# Side-chain replacements in a minibinder against a sensor histidine kinase

The binder covered a helix, a neighbouring strand edge and nearby loops on a sensor histidine kinase from Chitinophagaceae. All structures and outcomes described here were computational predictions, not laboratory measurements.

Target sequence: MHPQKGNVLVKTDICYLIEEMIVRYSSVVEEKKIILSLSCPLNTHWIVAESATLNEVFEILLKNMLDLSNEAEVIELSIIPGDLFLTVDFLNRSRSVGAEQLHAFFTDSANMYHTSLYKASELAIHALAGEIMYGSSEETGTFFRLKIKES

Starting binder, 94 residues: MRRRAEREARLRRMLERNRDLAEALARRLARPSGDRAPGARPRFEFEVETAPNGRLFVVVFIFTPSGYEIIQLPFDEDADERLERALRELVERR

A model of the two together, with the target as the first chain:
Amino acid sequence: MHPQKGNVLVKTDICYLIEEMIVRYSSVVEEKKIILSLSCPLNTHWIVAESATLNEVFEILLKNMLDLSNEAEVIELSIIPGDLFLTVDFLNRSRSVGAEQLHAFFTDSANMYHTSLYKASELAIHALAGEIMYGSSEETGTFFRLKIKES
Amino acid sequence: MRRRAEREARLRRMLERNRDLAEALARRLARPSGDRAPGARPRFEFEVETAPNGRLFVVVFIFTPSGYEIIQLPFDEDADERLERALRELVERR
């Protein structure tokens, strides 16, 4: 009987993880006719974290941003290093869903359309020592801002 | 058929048409350093790949000494217009 694998904290390259993720979602990007942009001011960026948890949070945020977006819209992913927190932004400047609705997606665990966003927020707090901030307005569009403790 | 050659020719035209916008994006990614390298053009590459759904998408890579931008979009009849619009939006809004 194999021992059950626990969470393994390893030095993880965030740029690489996100690059792999956008390749995995190429069919969705093509089917929805969306433009996906990734901006990284560094070639690599390392943090100590469980890569499976990082992937899960990144995928939840990307999938939900794709679901909110329409044909010809641009989704911008940005990796922003900082002293205490690494920030990863998911932004669609052309799409607004309203602040109250977006808040419900992140706080209502029973919301069948977006229960994954609630889970991503919980994972960010409890597993990544960070948080997810979010906003939506007609002037700024819709954003998810993931903060992960630098390590 | 000559579809591969036509696809490559189209990619080259997309590259040339968007060169100034790609350079503008690269400048926004570049960090101030001791070497200004103002004479060097940013390196960029285009690739067309097949998604798991069998349809084509184009991937544009824009490289600077410290970082990069990757832009992914469908490679269909509207790709040229959409890429230019996306690049312009990215340059103007950043």

The target helix presented Glu19, Ile22, Ser26, Ser27 and Glu30, while the exposed strand ran from Ile35 to Cys40. The binder's third strand paired with this edge, and its second helix lay alongside. Each mutant was built on the current lead, initially the starting design, and compared with it.

## 1. Q72W + L90M

Binder Gln72, in the third strand, touched target Ser26 and paired with the Leu36 backbone; binder Leu90, in the second helix, rested on target Ser37 and Glu76. The predicted outcome was essentially unchanged affinity, and the lead stayed. Trp72 kept the pairing and reached target Glu19, Ile22 and Leu38, but Met90 only grazed its partners. Gains and losses may have cancelled.

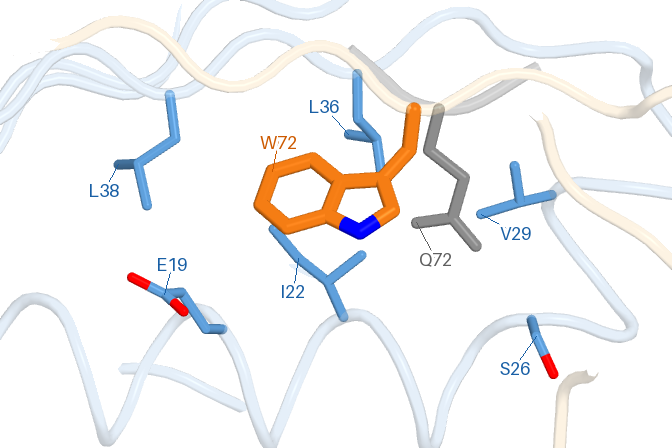
Q72W near target Glu19, Ile22, Ser26, Val29, Leu36 and Leu38, with the old side chain gray, the new one orange and target residues blue. Only one of the repeated predictions is pictured each time, with dashes for its possible hydrogen bonds; the text counts only contacts that most of the models share.

## 2. I71V

Binder Ile71, in the third strand, only brushed target Ile35, Leu36 and Ser37. In the prediction, the mutant looked like a far worse binder than the current lead. Valine made the same marginal contacts, which left the loss unexplained; the missing carbon may have supported the binder's own fold.

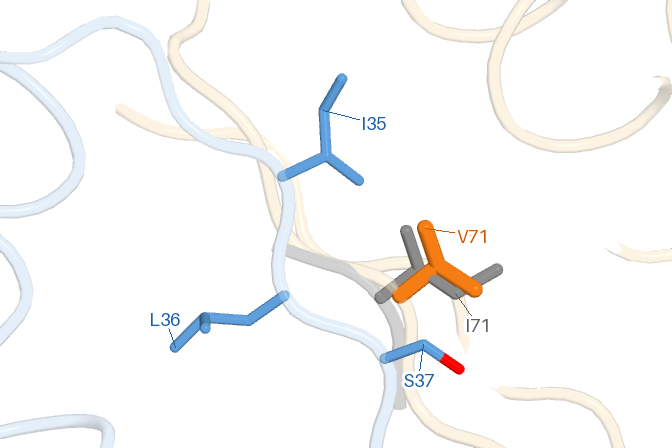
I71V beside target Ile35, Leu36 and Ser37.

## 3. S66T + R93S

Binder loop residue Ser66 made backbone hydrogen bonds with target Leu42 and Asn43, and the binder's helical Arg93 lay against the target's own Arg93. The mutant was predicted to bind about as strongly as the current lead and was not kept. Ser93 exchanged the like-charge pairing for a hydrogen bond, while Thr66 retained only the Leu42 bond.

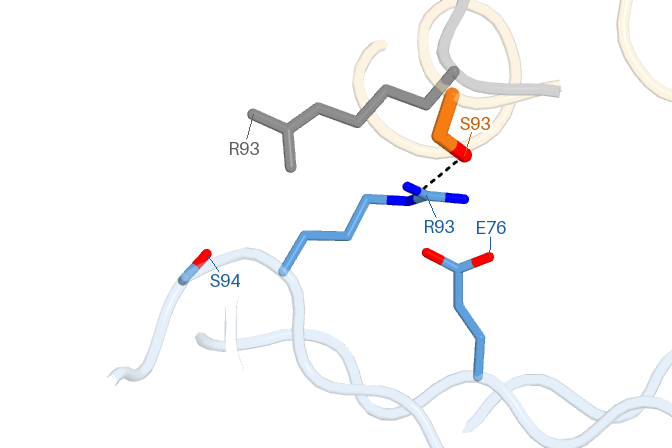
R93S near target Glu76, Arg93 and Ser94.

## 4. R31K + L90W

Binder Arg31, in a loop, touched target Pro41, and binder Leu90 contacted target Ser37 and Glu76. Of the two designs, the current lead was by far the better predicted binder. The mutant could not be placed reliably on the target. Tryptophan may have been too bulky, although the lysine could also have been responsible.

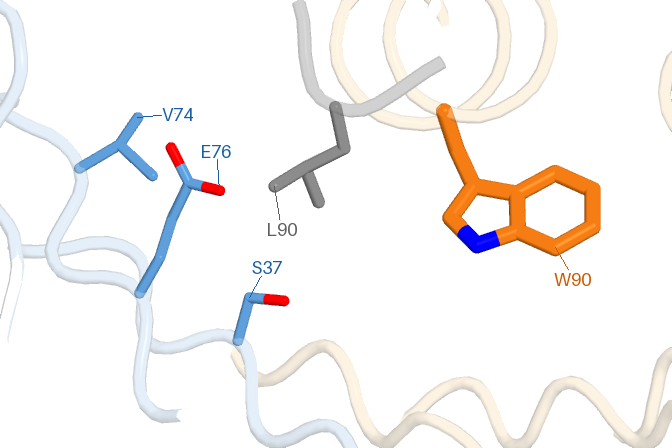
L90W near target Ser37, Val74 and Glu76.

## 5. P52F + Y68F

Binder loop residue Pro52 grazed target Ser26 and Ser27. Binder Tyr68, in the third strand, hydrogen-bonded to target Glu19, paired with Cys40 and touched Asn43. The predicted outcome was a large loss of affinity, with no dependable binding geometry. Phenylalanine lacks the hydroxyl for bonding to Glu19, but removing proline might equally have loosened the loop.

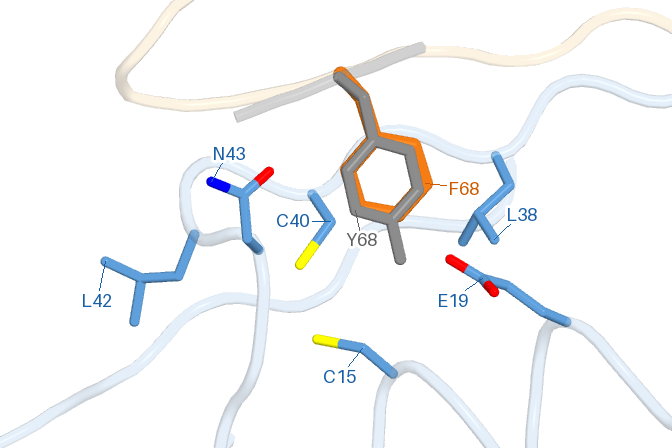
Y68F, laid onto the earlier design's pose, with target Cys15, Glu19, Leu38, Cys40, Leu42 and Asn43.

## 6. R94Q

The binder's terminal Arg94 hydrogen-bonded to target Ser37 and Ser39 and formed a salt bridge with Glu76. As modelled, the mutant looked much weaker than the current lead. Shorter, neutral glutamine held no stable contact. Binder Arg93 took up a salt bridge with target Glu76, apparently without compensating.

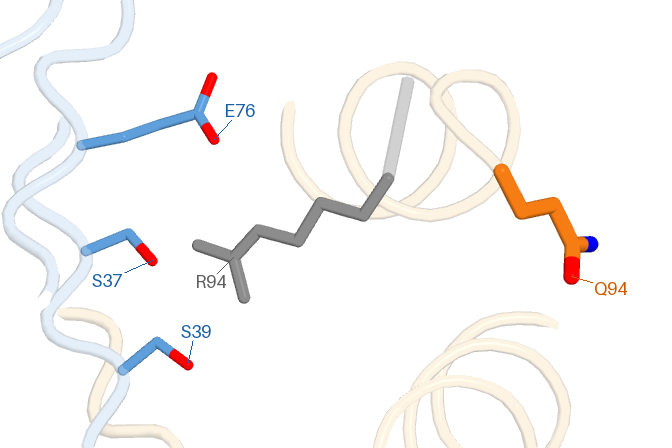
R94Q with target Ser37, Ser39 and Glu76.

## 7. N53Q

Binder loop residue Asn53 hydrogen-bonded to target Ser27 and Glu30. The mutant was expected to bind less strongly than the current lead. Gln53 merely skimmed target Ser27 and Glu31, suggesting that the extra methylene misplaced the amide.

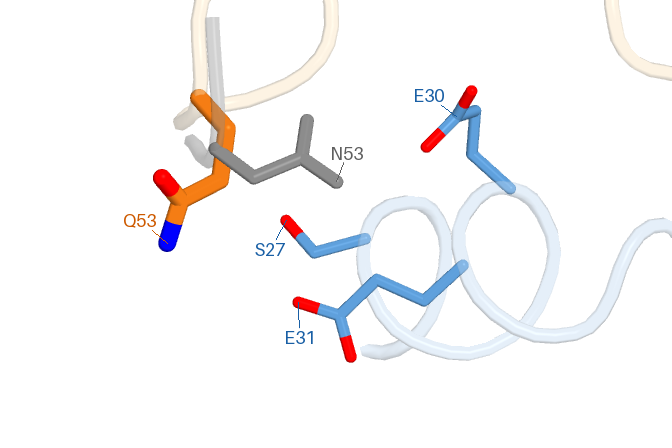
N53Q near target Ser27, Glu30 and Glu31.

## 8. R82P

Binder Arg82, in the second helix, formed a salt bridge with target Glu71. Between the mutant and the current lead, the lead was the better predicted binder. Pro82 had no lasting target contact. It removed the charge pair and probably also strained the helix.

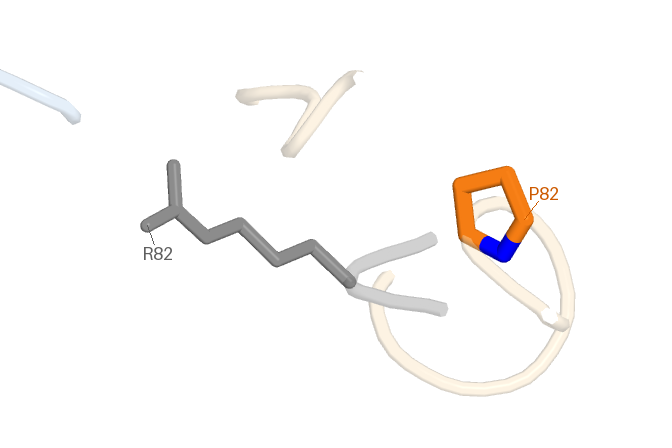
R82P, with the old binder laid onto the new pose and no target residue close enough to be drawn.

## 9. R93N

Binder Arg93 pressed against target Arg93, bringing positive charges together. The predicted outcome was a gain of affinity, and this mutant became the current lead. Asn93 kept the contact and added a backbone hydrogen bond, while binder Arg82 gained contact with target Ala72. Reduced repulsion plausibly helped, but S66T + R93S had removed the same charge without benefit, so asparagine's shape may also have mattered.

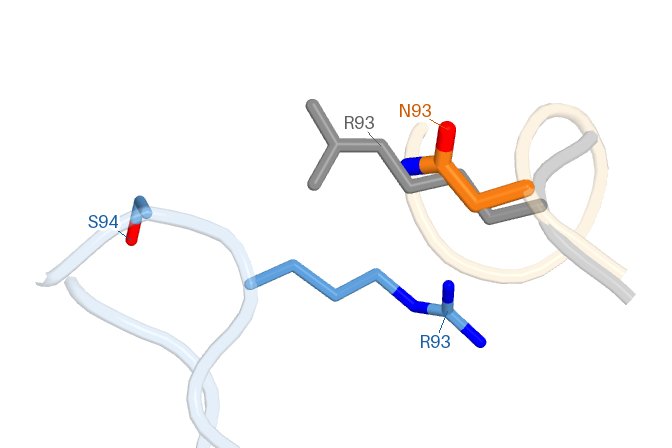
R93N beside target Arg93 and Ser94.

## 10. R94V

In the current lead, binder Arg94 still formed its salt bridge with target Glu76. The mutant looked like a far poorer binder in the prediction. Valine, like glutamine, found no consistent partner, suggesting that this site needed a long, positively charged side chain.

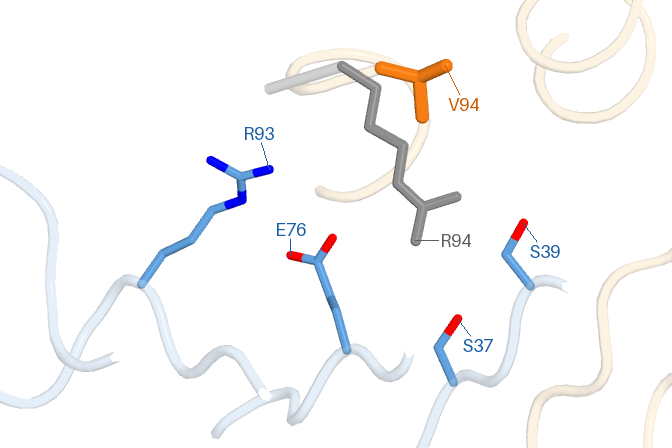
R94V with target Ser37, Ser39, Glu76 and Arg93.

## 11. R55Y + L73M

Binder Arg55, in the second strand, touched target Glu30 near the like-charged Lys33; binder Leu73, in the third, rested on target Ile35. The mutant was predicted to bind much less strongly than the current lead. No reliable complex emerged, so neither replacement could be singled out. Any relief of repulsion was apparently outweighed.

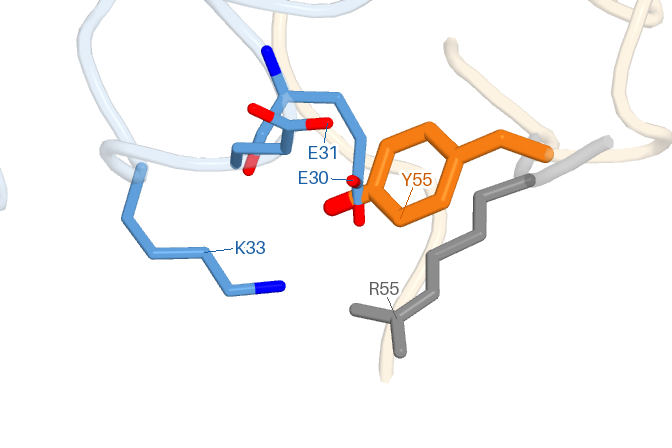
R55Y, laid onto the earlier design's pose, with target Glu30, Glu31 and Lys33.

## 12. Q72P

Binder Gln72 now hydrogen-bonded to the backbones of target Ile22 and Leu36. Of the two designs, the current lead was the far stronger predicted binder. Pro72 merely touched Ile22, and the binder shifted. Proline has no backbone NH, which probably broke the strand pairing.

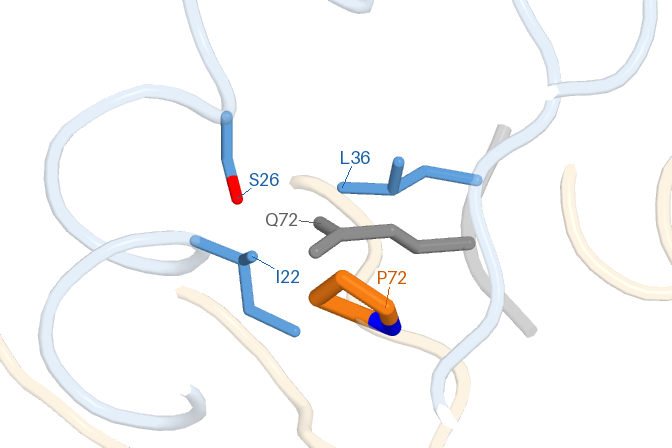
Q72P near target Ile22, Ser26 and Leu36.

## 13. Q72D

This replacement again concerned binder Gln72, which linked target Ile22 in the helix with Leu36 in the strand. The predicted outcome was a large drop in affinity. The binder docked differently, with Asp72 touching target Met133 and forming salt bridges with Arg145 and Lys147. A short, charged side chain probably suited the original, partly hydrophobic site poorly.

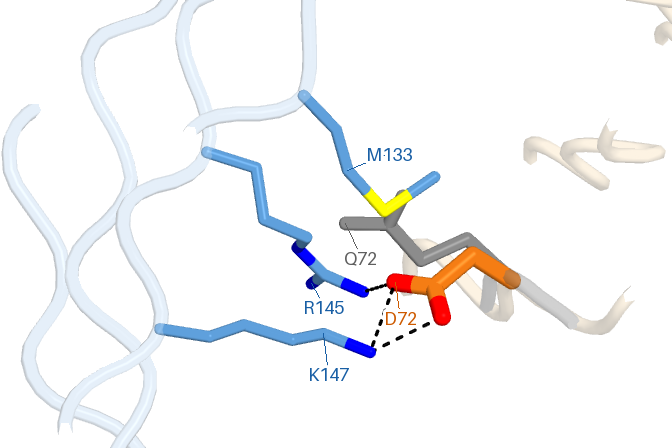
Q72D, with the old binder laid onto the new pose, near target Met133, Arg145 and Lys147.

## 14. E69R + P74Q

In the binder's third strand, Glu69 hydrogen-bonded to target Ser37 and Ser39, and Pro74 lay against target Glu30 and Lys33. The modelled mutant looked far worse than the current lead. Arg69 retained only Ser37, Gln74 retained only Glu30, and binder Tyr68 lost packing against target Glu19 and Asn43. Either replacement could have loosened the strand's fit.

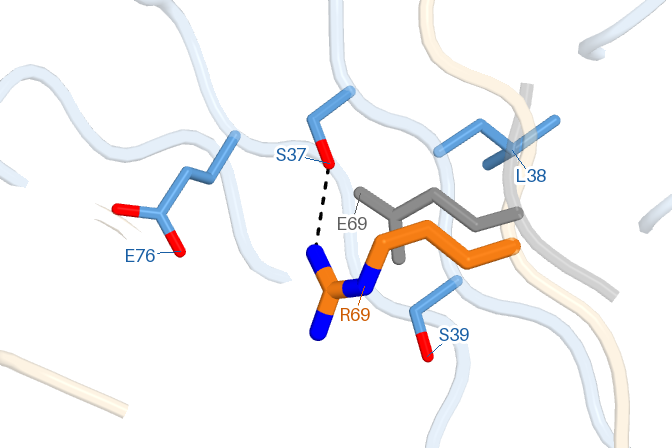
E69R with target Ser37, Leu38, Ser39 and Glu76.

## 15. A51V + F57V

Binder Ala51, in the first strand, scarcely reached target Ser26 and Ser27, while binder Phe57, in the second, touched target Ser26. The mutant was predicted to bind more strongly and became the current lead. Both valines packed against target Ser26 and Glu30, and Val51 also against Ser27. Enlarging one side chain while trimming the other probably fitted the sheet better to the target helix, though neither was tested alone.

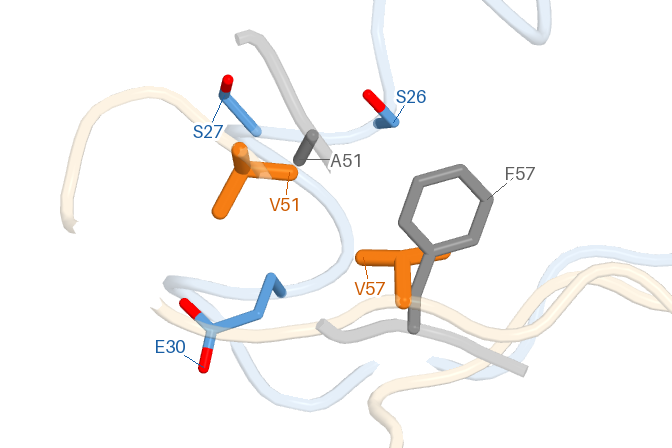
A51V + F57V against target Ser26, Ser27 and Glu30.

## 16. S66T

Binder Ser66 shared a backbone hydrogen bond with target Asn43. Neither the mutant nor the current lead was the better predicted binder, so serine stayed. Threonine preserved the bond, as expected for a main-chain contact.

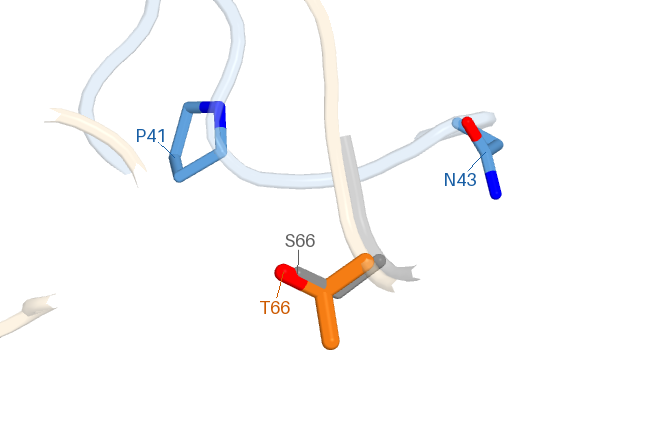
S66T near target Pro41 and Asn43.

## 17. Y68W + Q72M

Binder Tyr68 contacted target Glu19, Cys40 and Asn43; binder Gln72 touched target Ile22, Ser26 and Val29 and hydrogen-bonded to the Ile22 backbone. The predicted outcome was a loss of affinity. Strand pairing survived, and the new side chains reached target Leu42 and Val23, respectively, but the hydrogen bonds to Glu19 and Ile22 disappeared. Extra hydrophobic contact apparently did not make up for them.

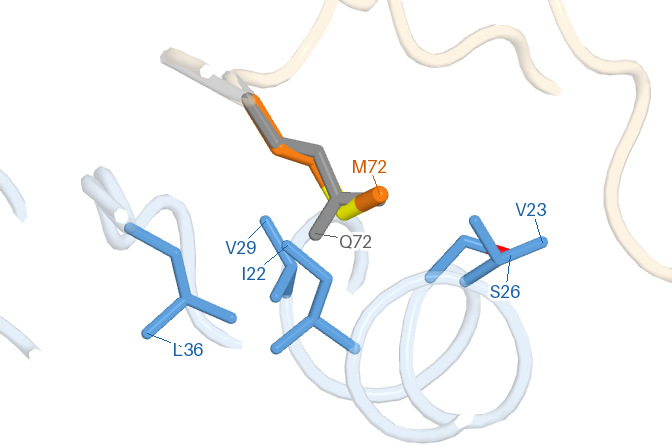
Q72M among target Ile22, Val23, Ser26, Val29 and Leu36.

## 18. E89A

Binder Glu89, in the second helix, only brushed target Val74. In the prediction, the mutant looked neither better nor worse than the current lead and was not adopted. Alanine made no persistent contact, consistent with a peripheral position.

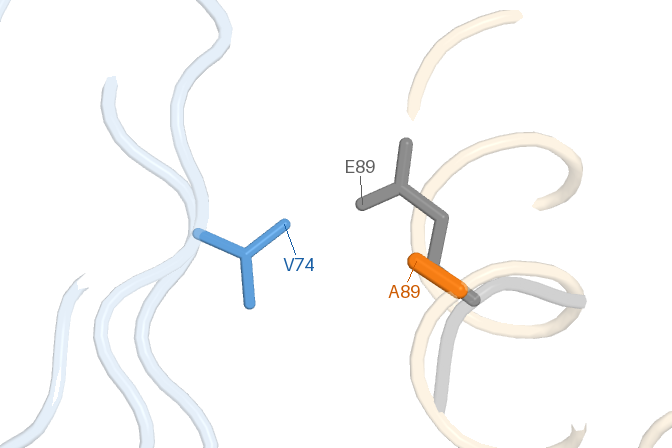
E89A near target Val74.

## The final design and what the target favored

The best design carried A51V + F57V + R93N. Its interface was modelled with confidence, and it was predicted to bind far better than the starting design.

Final binder: MRRRAEREARLRRMLERNRDLAEALARRLARPSGDRAPGARPRFEFEVETVPNGRLVVVVFIFTPSGYEIIQLPFDEDADERLERALRELVENR

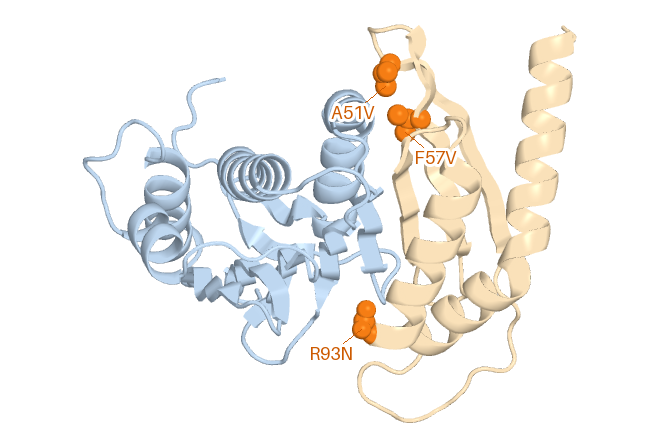
The final complex, with the target pale blue, the binder pale orange and side chains that differ from the start as orange spheres.

The predictions favored a continuous strand pairing binder Tyr68, Ile70 and Gln72 with target Cys40, Leu38 and Leu36. Tyr68 also bonded to target Glu19, and both mutants lacking it fared worse, although each carried a second replacement. Binder position 72 suited neutral glutamine and tolerated tryptophan alongside L90M.

Against the target helix, the models preferred valines together at binder positions 51 and 57, and asparagine over glutamine at 53. Elsewhere they favored binder Arg94 opposite target Glu76, Arg82 opposite target Glu71, and neutral Asn93 beside target Arg93. Binder positions 66 and 89 tolerated the replacements tried.

The predictions argued against proline at binder positions 72 or 82, aspartate at 72, removing the charge at 94, and shortening Ile71, even though it scarcely met the target.